Interviewer: The target is a DUF6966 domain-containing protein from Enterobacterales: MKEEIKKLMMKIIVLLAESDEALWVNRFEWLNYCIDTHYDDALYEIKQLFGSANSFNDLILHRNGYMLKKENDELSSLQDELYSLLKKEIANRNAICGKNDI

The starting minibinder is: SQELINEHLERAREKALRAVNYTDEAEEALERLLKFVTPNFQIAISNFSGEEKERLTKEFEKRKKEARKNILKEIREKQREKRAQ

Designer: All structures and binding outcomes here are computed predictions, not measurements.

Interviewer: In the binder's first helix, Arg11 rests against target Ile60, Met67 and Asn72, hydrogen-bonds to Lys69's backbone and salt-bridges to Asp73. Binder Ala19 grazes target Asn57. Is binding preserved, improved or reduced following p.Arg11His/p.Ala19Gly?

Designer: Greatly reduced in the prediction, with no reliable placement. Histidine may lack the reach, or glycine may loosen the helix; their effects can't be separated.

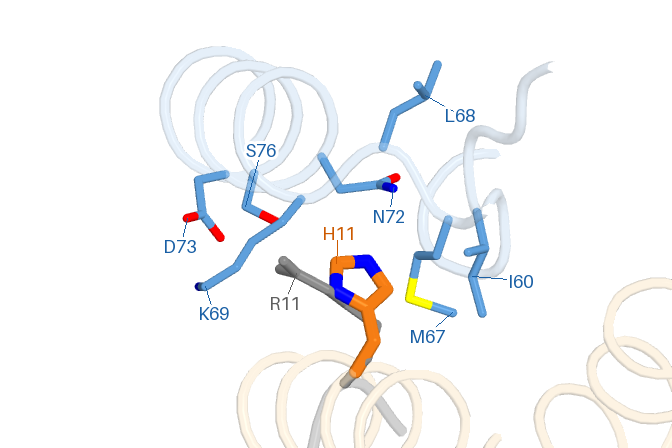
The p.Arg11His replacement (old side chain gray, new orange) near target Ile60, Met67 and Asp73 (blue). Throughout, dashed lines are the polar contacts of just the one model drawn; a bond that most other predictions lack is treated as absent in the text.

Interviewer: Binder Ile43, in the second helix, contacts target Gly65. Does p.Ile43Arg raise, lower or preserve binding?

Designer: It is predicted to preserve it. Arginine only brushes that loop glycine, and the starting sequence remains the working design.

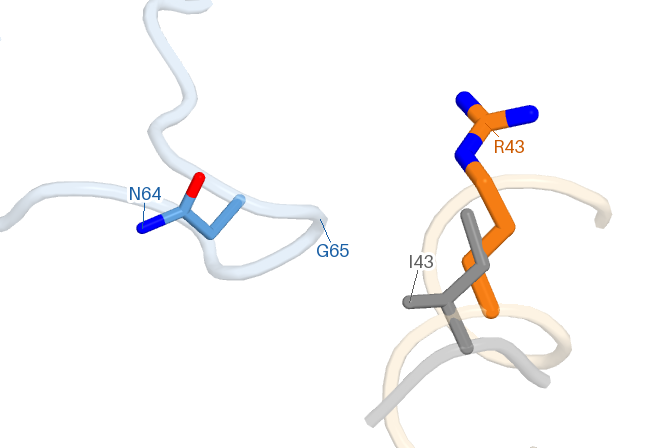
The p.Ile43Arg replacement beside target Asn64 and Gly65.

Interviewer: Binder Ala19 skims target Asn57, while Phe36, in the binder's second helix, leans on target Asp58. Which way does affinity move with p.Ala19Pro/p.Phe36Leu?

Designer: Downward, as modelled, leaving the binding position uncertain. Proline could disrupt the first helix, but leucine may contribute too.

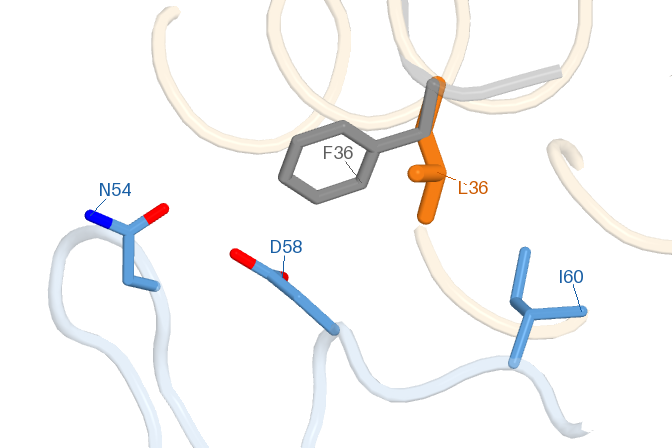
The p.Phe36Leu replacement near target Asn54, Asp58 and Ile60.

Interviewer: Binder Arg11 pairs with target Asp73. How does binding fare following p.Arg11Glu?

Designer: Predicted binding is preserved, though the replacement isn't kept. Glutamate retains the packing and, despite sitting near negative Asp73, salt-bridges to target Lys69. Binder Glu14 also pairs with that lysine, perhaps helping offset hydrogen bonds lost elsewhere.

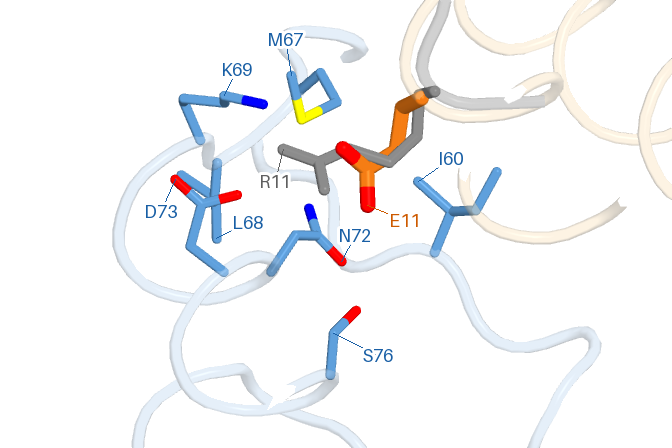
The p.Arg11Glu replacement near target Met67, Lys69 and Asp73.

Interviewer: Arg18, in the binder's first helix, touches target Ser76 and salt-bridges to Asp80. Does p.Arg18Ile raise, lower or preserve binding?

Designer: It lowers predicted binding sharply, and no dependable complex emerges. Isoleucine cannot form the salt bridge, but its branched, nonpolar bulk may also suit this polar patch poorly.

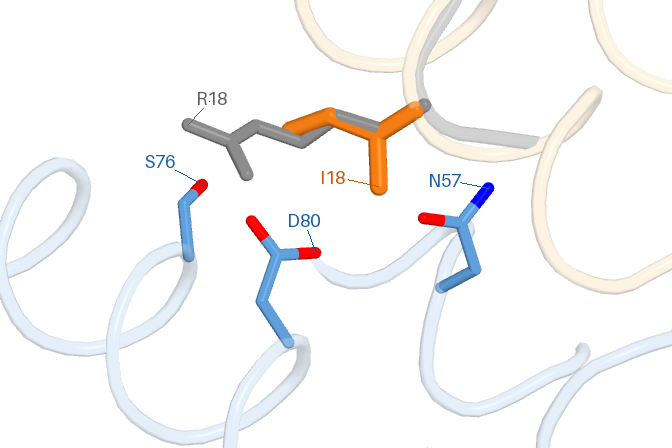
The p.Arg18Ile variant overlaid on the earlier pose, near target Ser76 and Asp80.

Interviewer: Binder Phe36 lies against target Asp58. Where does affinity go with p.Phe36Ile?

Designer: Upward in the prediction, making this the working design. Isoleucine touches the same aspartate, so the contacts don't explain the gain; a smaller side chain may simply fit better.

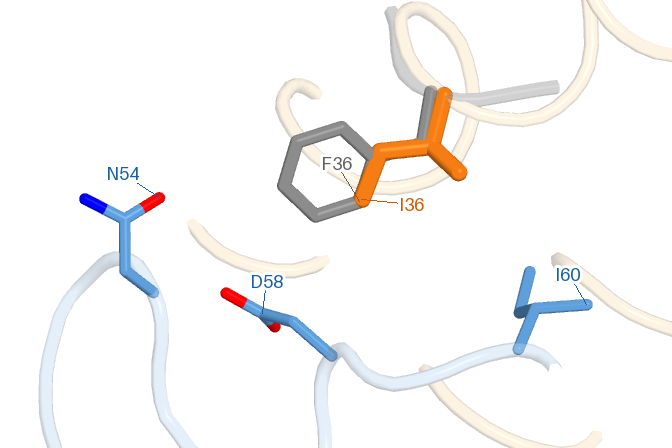
The p.Phe36Ile replacement near target Asn54, Asp58 and Ile60.

Interviewer: Arg32, in the binder's second helix, contacts target Ala53 and pairs with Asp58. Is binding preserved, improved or reduced following p.Arg32Gln?

Designer: Reduced, as computed. Glutamine still reaches Asp58 but is neutral, so the missing salt bridge is the likely cost. Binder Lys15 also loses its hydrogen bonds with target Asn57.

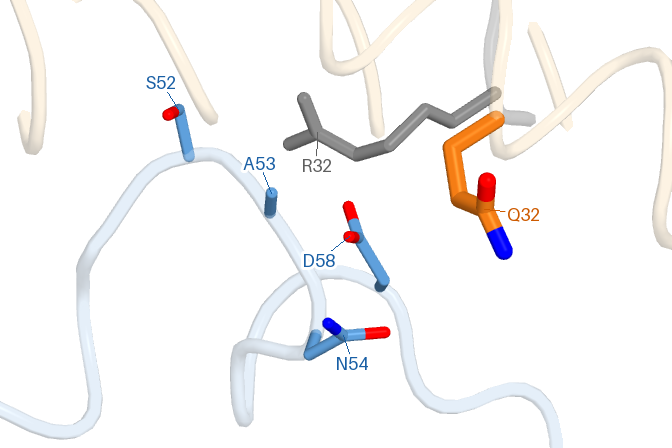
The p.Arg32Gln replacement near target Ala53 and Asp58.

Interviewer: Binder Arg11 spans target Ile60, Met67, Asn72 and Asp73. Further along that helix, binder Tyr22 nestles against target Phe50, Asn57 and Tyr83 and hydrogen-bonds to Asp80. Does p.Arg11His/p.Tyr22Ile raise, lower or preserve binding?

Designer: It lowers modelled binding severely, with no trustworthy arrangement. Isoleucine lacks tyrosine's ring and hydroxyl, which plausibly matters, but histidine could equally be responsible.

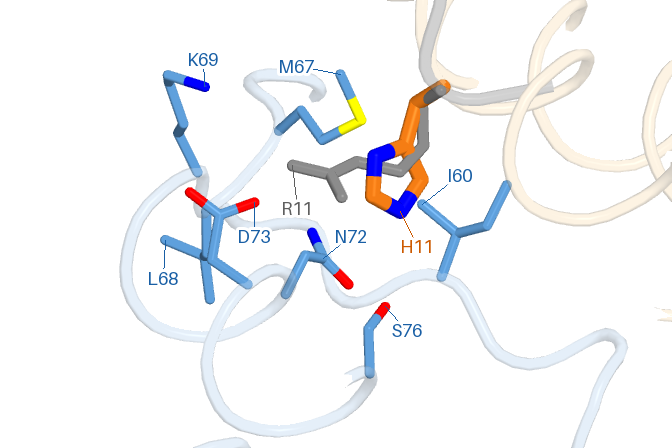
The p.Arg11His replacement near target Ile60, Met67 and Asp73.

Interviewer: Binder Arg18 meets target Ser76 and Asp80, while Asn40, in the binder's second helix, hydrogen-bonds to target His62. Which direction does affinity take with p.Arg18Ala/p.Asn40Leu?

Designer: Upward, by prediction, and both join the working design. Alanine gives up the salt bridge and just grazes target Asn57. Leucine trades the hydrogen bond for packing across target His62, Gly65 and Met67. Covering more of that loop may drive the gain, though this variant alone can't show it.

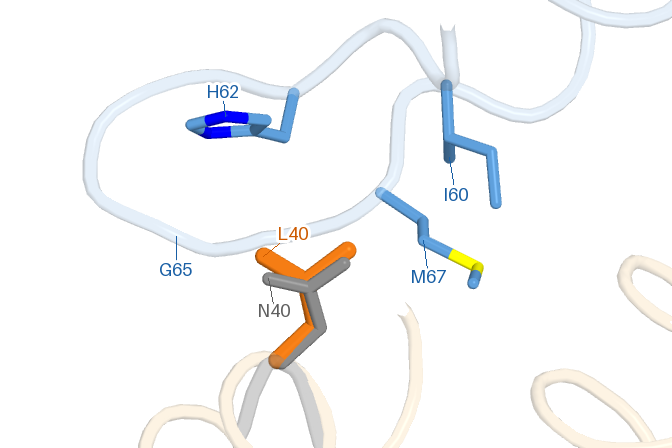
The p.Asn40Leu replacement near target His62, Gly65 and Met67.

Interviewer: Lys15, in the binder's first helix, touches target Ile60 and hydrogen-bonds with Asn57, Gln79 and Leu59's backbone. Is binding preserved, improved or reduced following p.Lys15Arg?

Designer: Predicted binding is much reduced, without a credible docking position. The charge is unchanged, so arginine's broader tip probably fails to fit where lysine's compact amino group makes hydrogen bonds.

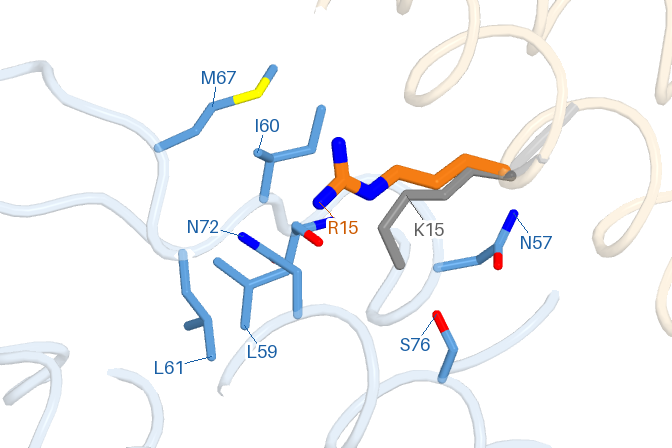
The p.Lys15Arg variant overlaid on the earlier pose, near target Asn57, Leu59 and Ile60.

Interviewer: Binder Ile43 now contacts target Gly65 and Tyr66. Does p.Ile43Arg raise, lower or preserve binding here?

Designer: It raises predicted binding and is carried forward. Arginine contacts only Gly65, which doesn't explain the improvement. Since it was neutral earlier, its value apparently depends on the intervening replacements.

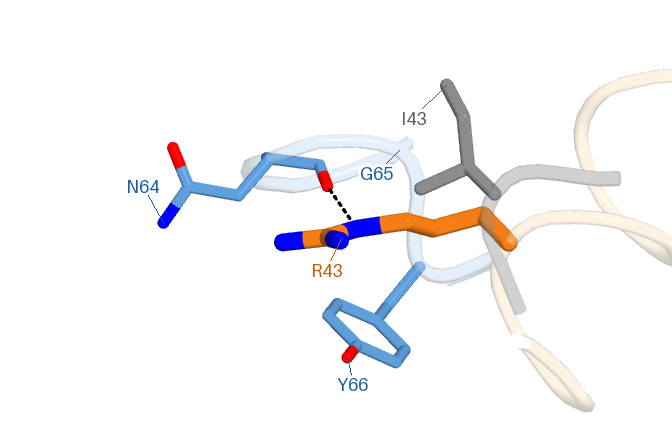
The p.Ile43Arg replacement beside target Gly65 and Tyr66.

Interviewer: Binder Arg11 still contacts target Ile60, Met67, Asn72 and Asp73. Which way does affinity move with p.Arg11Glu now?

Designer: Steeply downward, as computed, with no reliable placement. The starting design tolerated this charge reversal. Perhaps repulsion from target Asp73 matters more without binder Arg18's salt bridge.

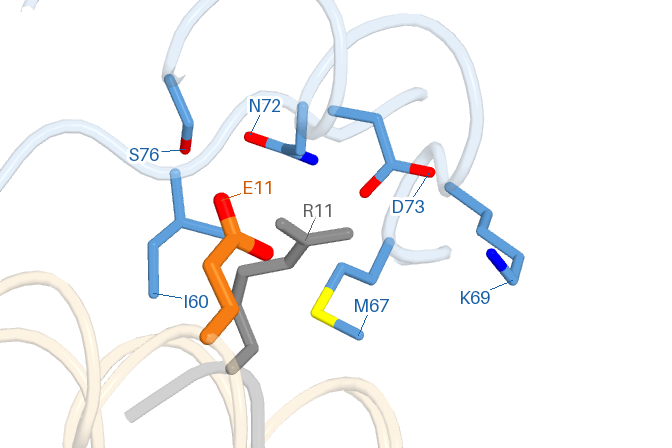
The p.Arg11Glu variant overlaid on the earlier pose, near target Lys69 and Asp73.

Interviewer: From that same arginine and its contacts, what happens to binding following p.Arg11Ser?

Designer: It is greatly reduced in the prediction, and the complex is uncertain. Serine brings no repulsion, so losing both the long side chain's packing and its salt bridge seems sufficient.

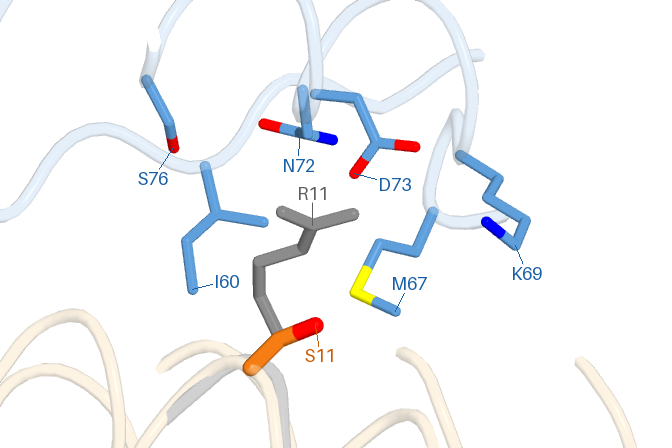
The p.Arg11Ser variant overlaid on the earlier pose, near target Ile60, Met67 and Asp73.

Interviewer: Binder Ala18 scarcely reaches target Asn57. Does p.Ala18Arg raise, lower or preserve binding?

Designer: It preserves modelled binding, so alanine stays. Arginine regains target Ser76 and Asp80, while binder Glu14 loses its hydrogen bond to that serine. This near-even trade points to binder Leu40 as the source of the earlier paired gain.

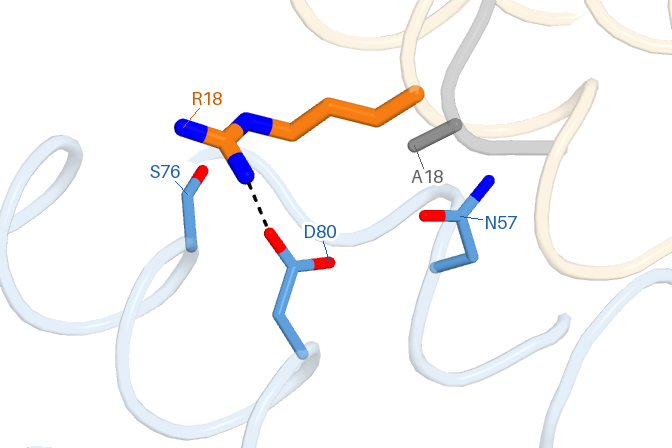
The p.Ala18Arg replacement near target Asn57, Ser76 and Asp80.

Interviewer: Glu25, in a binder loop, has no consistent target partner. Where does affinity move with p.Glu25Gln?

Designer: Essentially nowhere, by prediction, and glutamate stays. Glutamine finds no lasting partner either, suggesting this charge matters little to the interface.

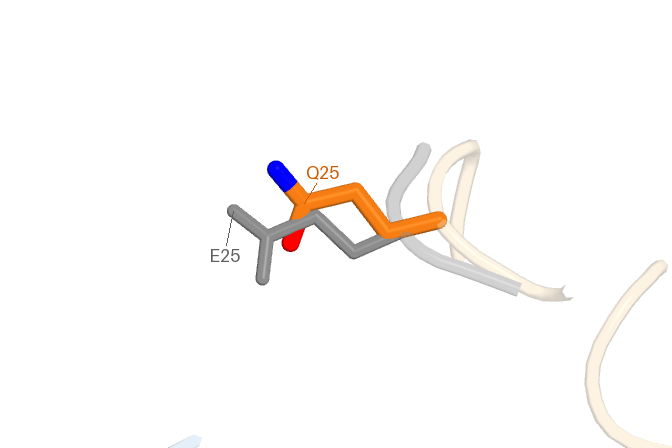
The p.Glu25Gln replacement, with no target residue close enough to draw.

Interviewer: Binder Arg11 pairs with target Asp73, and binder Ala18 brushes target Asn57. Is binding preserved, improved or reduced following p.Arg11Glu/p.Ala18Arg?

Designer: Preserved, as modelled, so the working design stands. Glutamate lies against target Ile60, Met67 and Asn72 despite nearby Asp73, and arginine restores the Asp80 bridge, though binder Glu14 and Lys15 lose hydrogen bonds. Since p.Arg11Glu alone fares far worse, Arg18 appears to compensate, probably as another anchor for the helix.

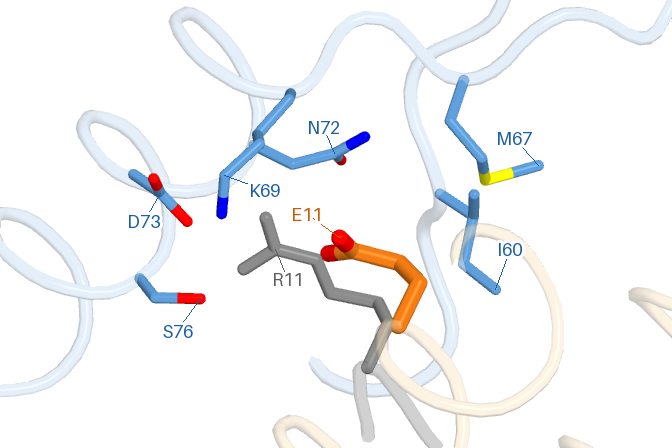
The p.Arg11Glu replacement near target Ile60, Met67 and Asp73.

Interviewer: Glu7, in the binder's first helix, lightly touches target Met67. Does p.Glu7Val raise, lower or preserve binding?

Designer: It preserves predicted binding and isn't adopted. Valine makes fuller contact with the methionine, but perhaps too near the interface's edge to matter.

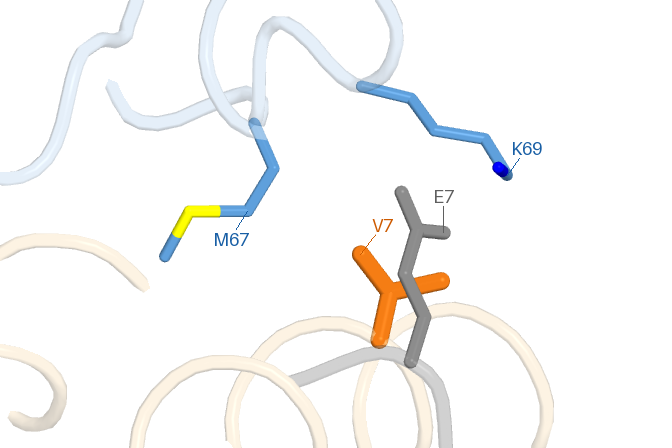
The p.Glu7Val replacement near target Met67 and Lys69.

Interviewer: Which design comes out best?

Designer: The one carrying p.Arg18Ala/p.Phe36Ile/p.Asn40Leu/p.Ile43Arg, predicted to bind far better than the start, with a confidently modelled interface: SQELINEHLERAREKALAAVNYTDEAEEALERLLKIVTPLFQRAISNFSGEEKERLTKEFEKRKKEARKNILKEIREKQREKRAQ

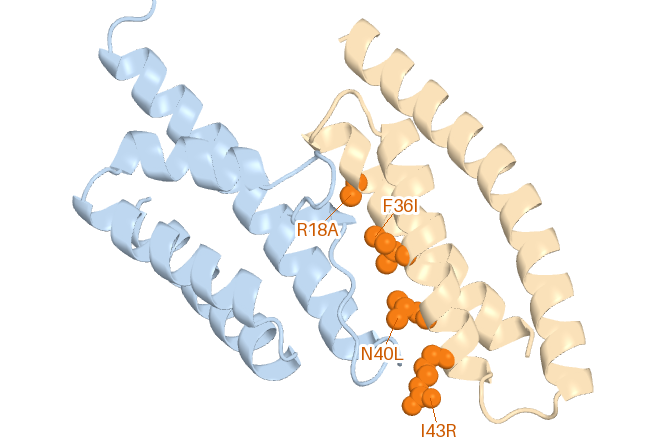
The final complex, with the target pale blue, the binder pale orange and side chains differing from the start as orange spheres.

Interviewer: What does this target want from a binder?

Designer: On the binder's first helix, the predictions favor Arg11 reaching across target Ile60 and Met67 to Asp73, and lysine at 15 for hydrogen bonding. Binder Tyr22 supplies a ring against target Phe50 and Tyr83, though it is never replaced alone. Position 18 accepts alanine or arginine while Arg11 is present.

On the second helix, they favor positive Arg32 and compact, hydrophobic Ile36 against target Asp58, with binder Leu40 and, in that setting, Arg43 along the target loop around Gly65.

They disfavor arginine at binder position 15, isoleucine at 18, glutamine at 32, and giving up the salt bridges to target Asp73 and Asp80 together. Histidine at 11 and helix-weakening residues at 19 are also suspect, though seen only in paired replacements.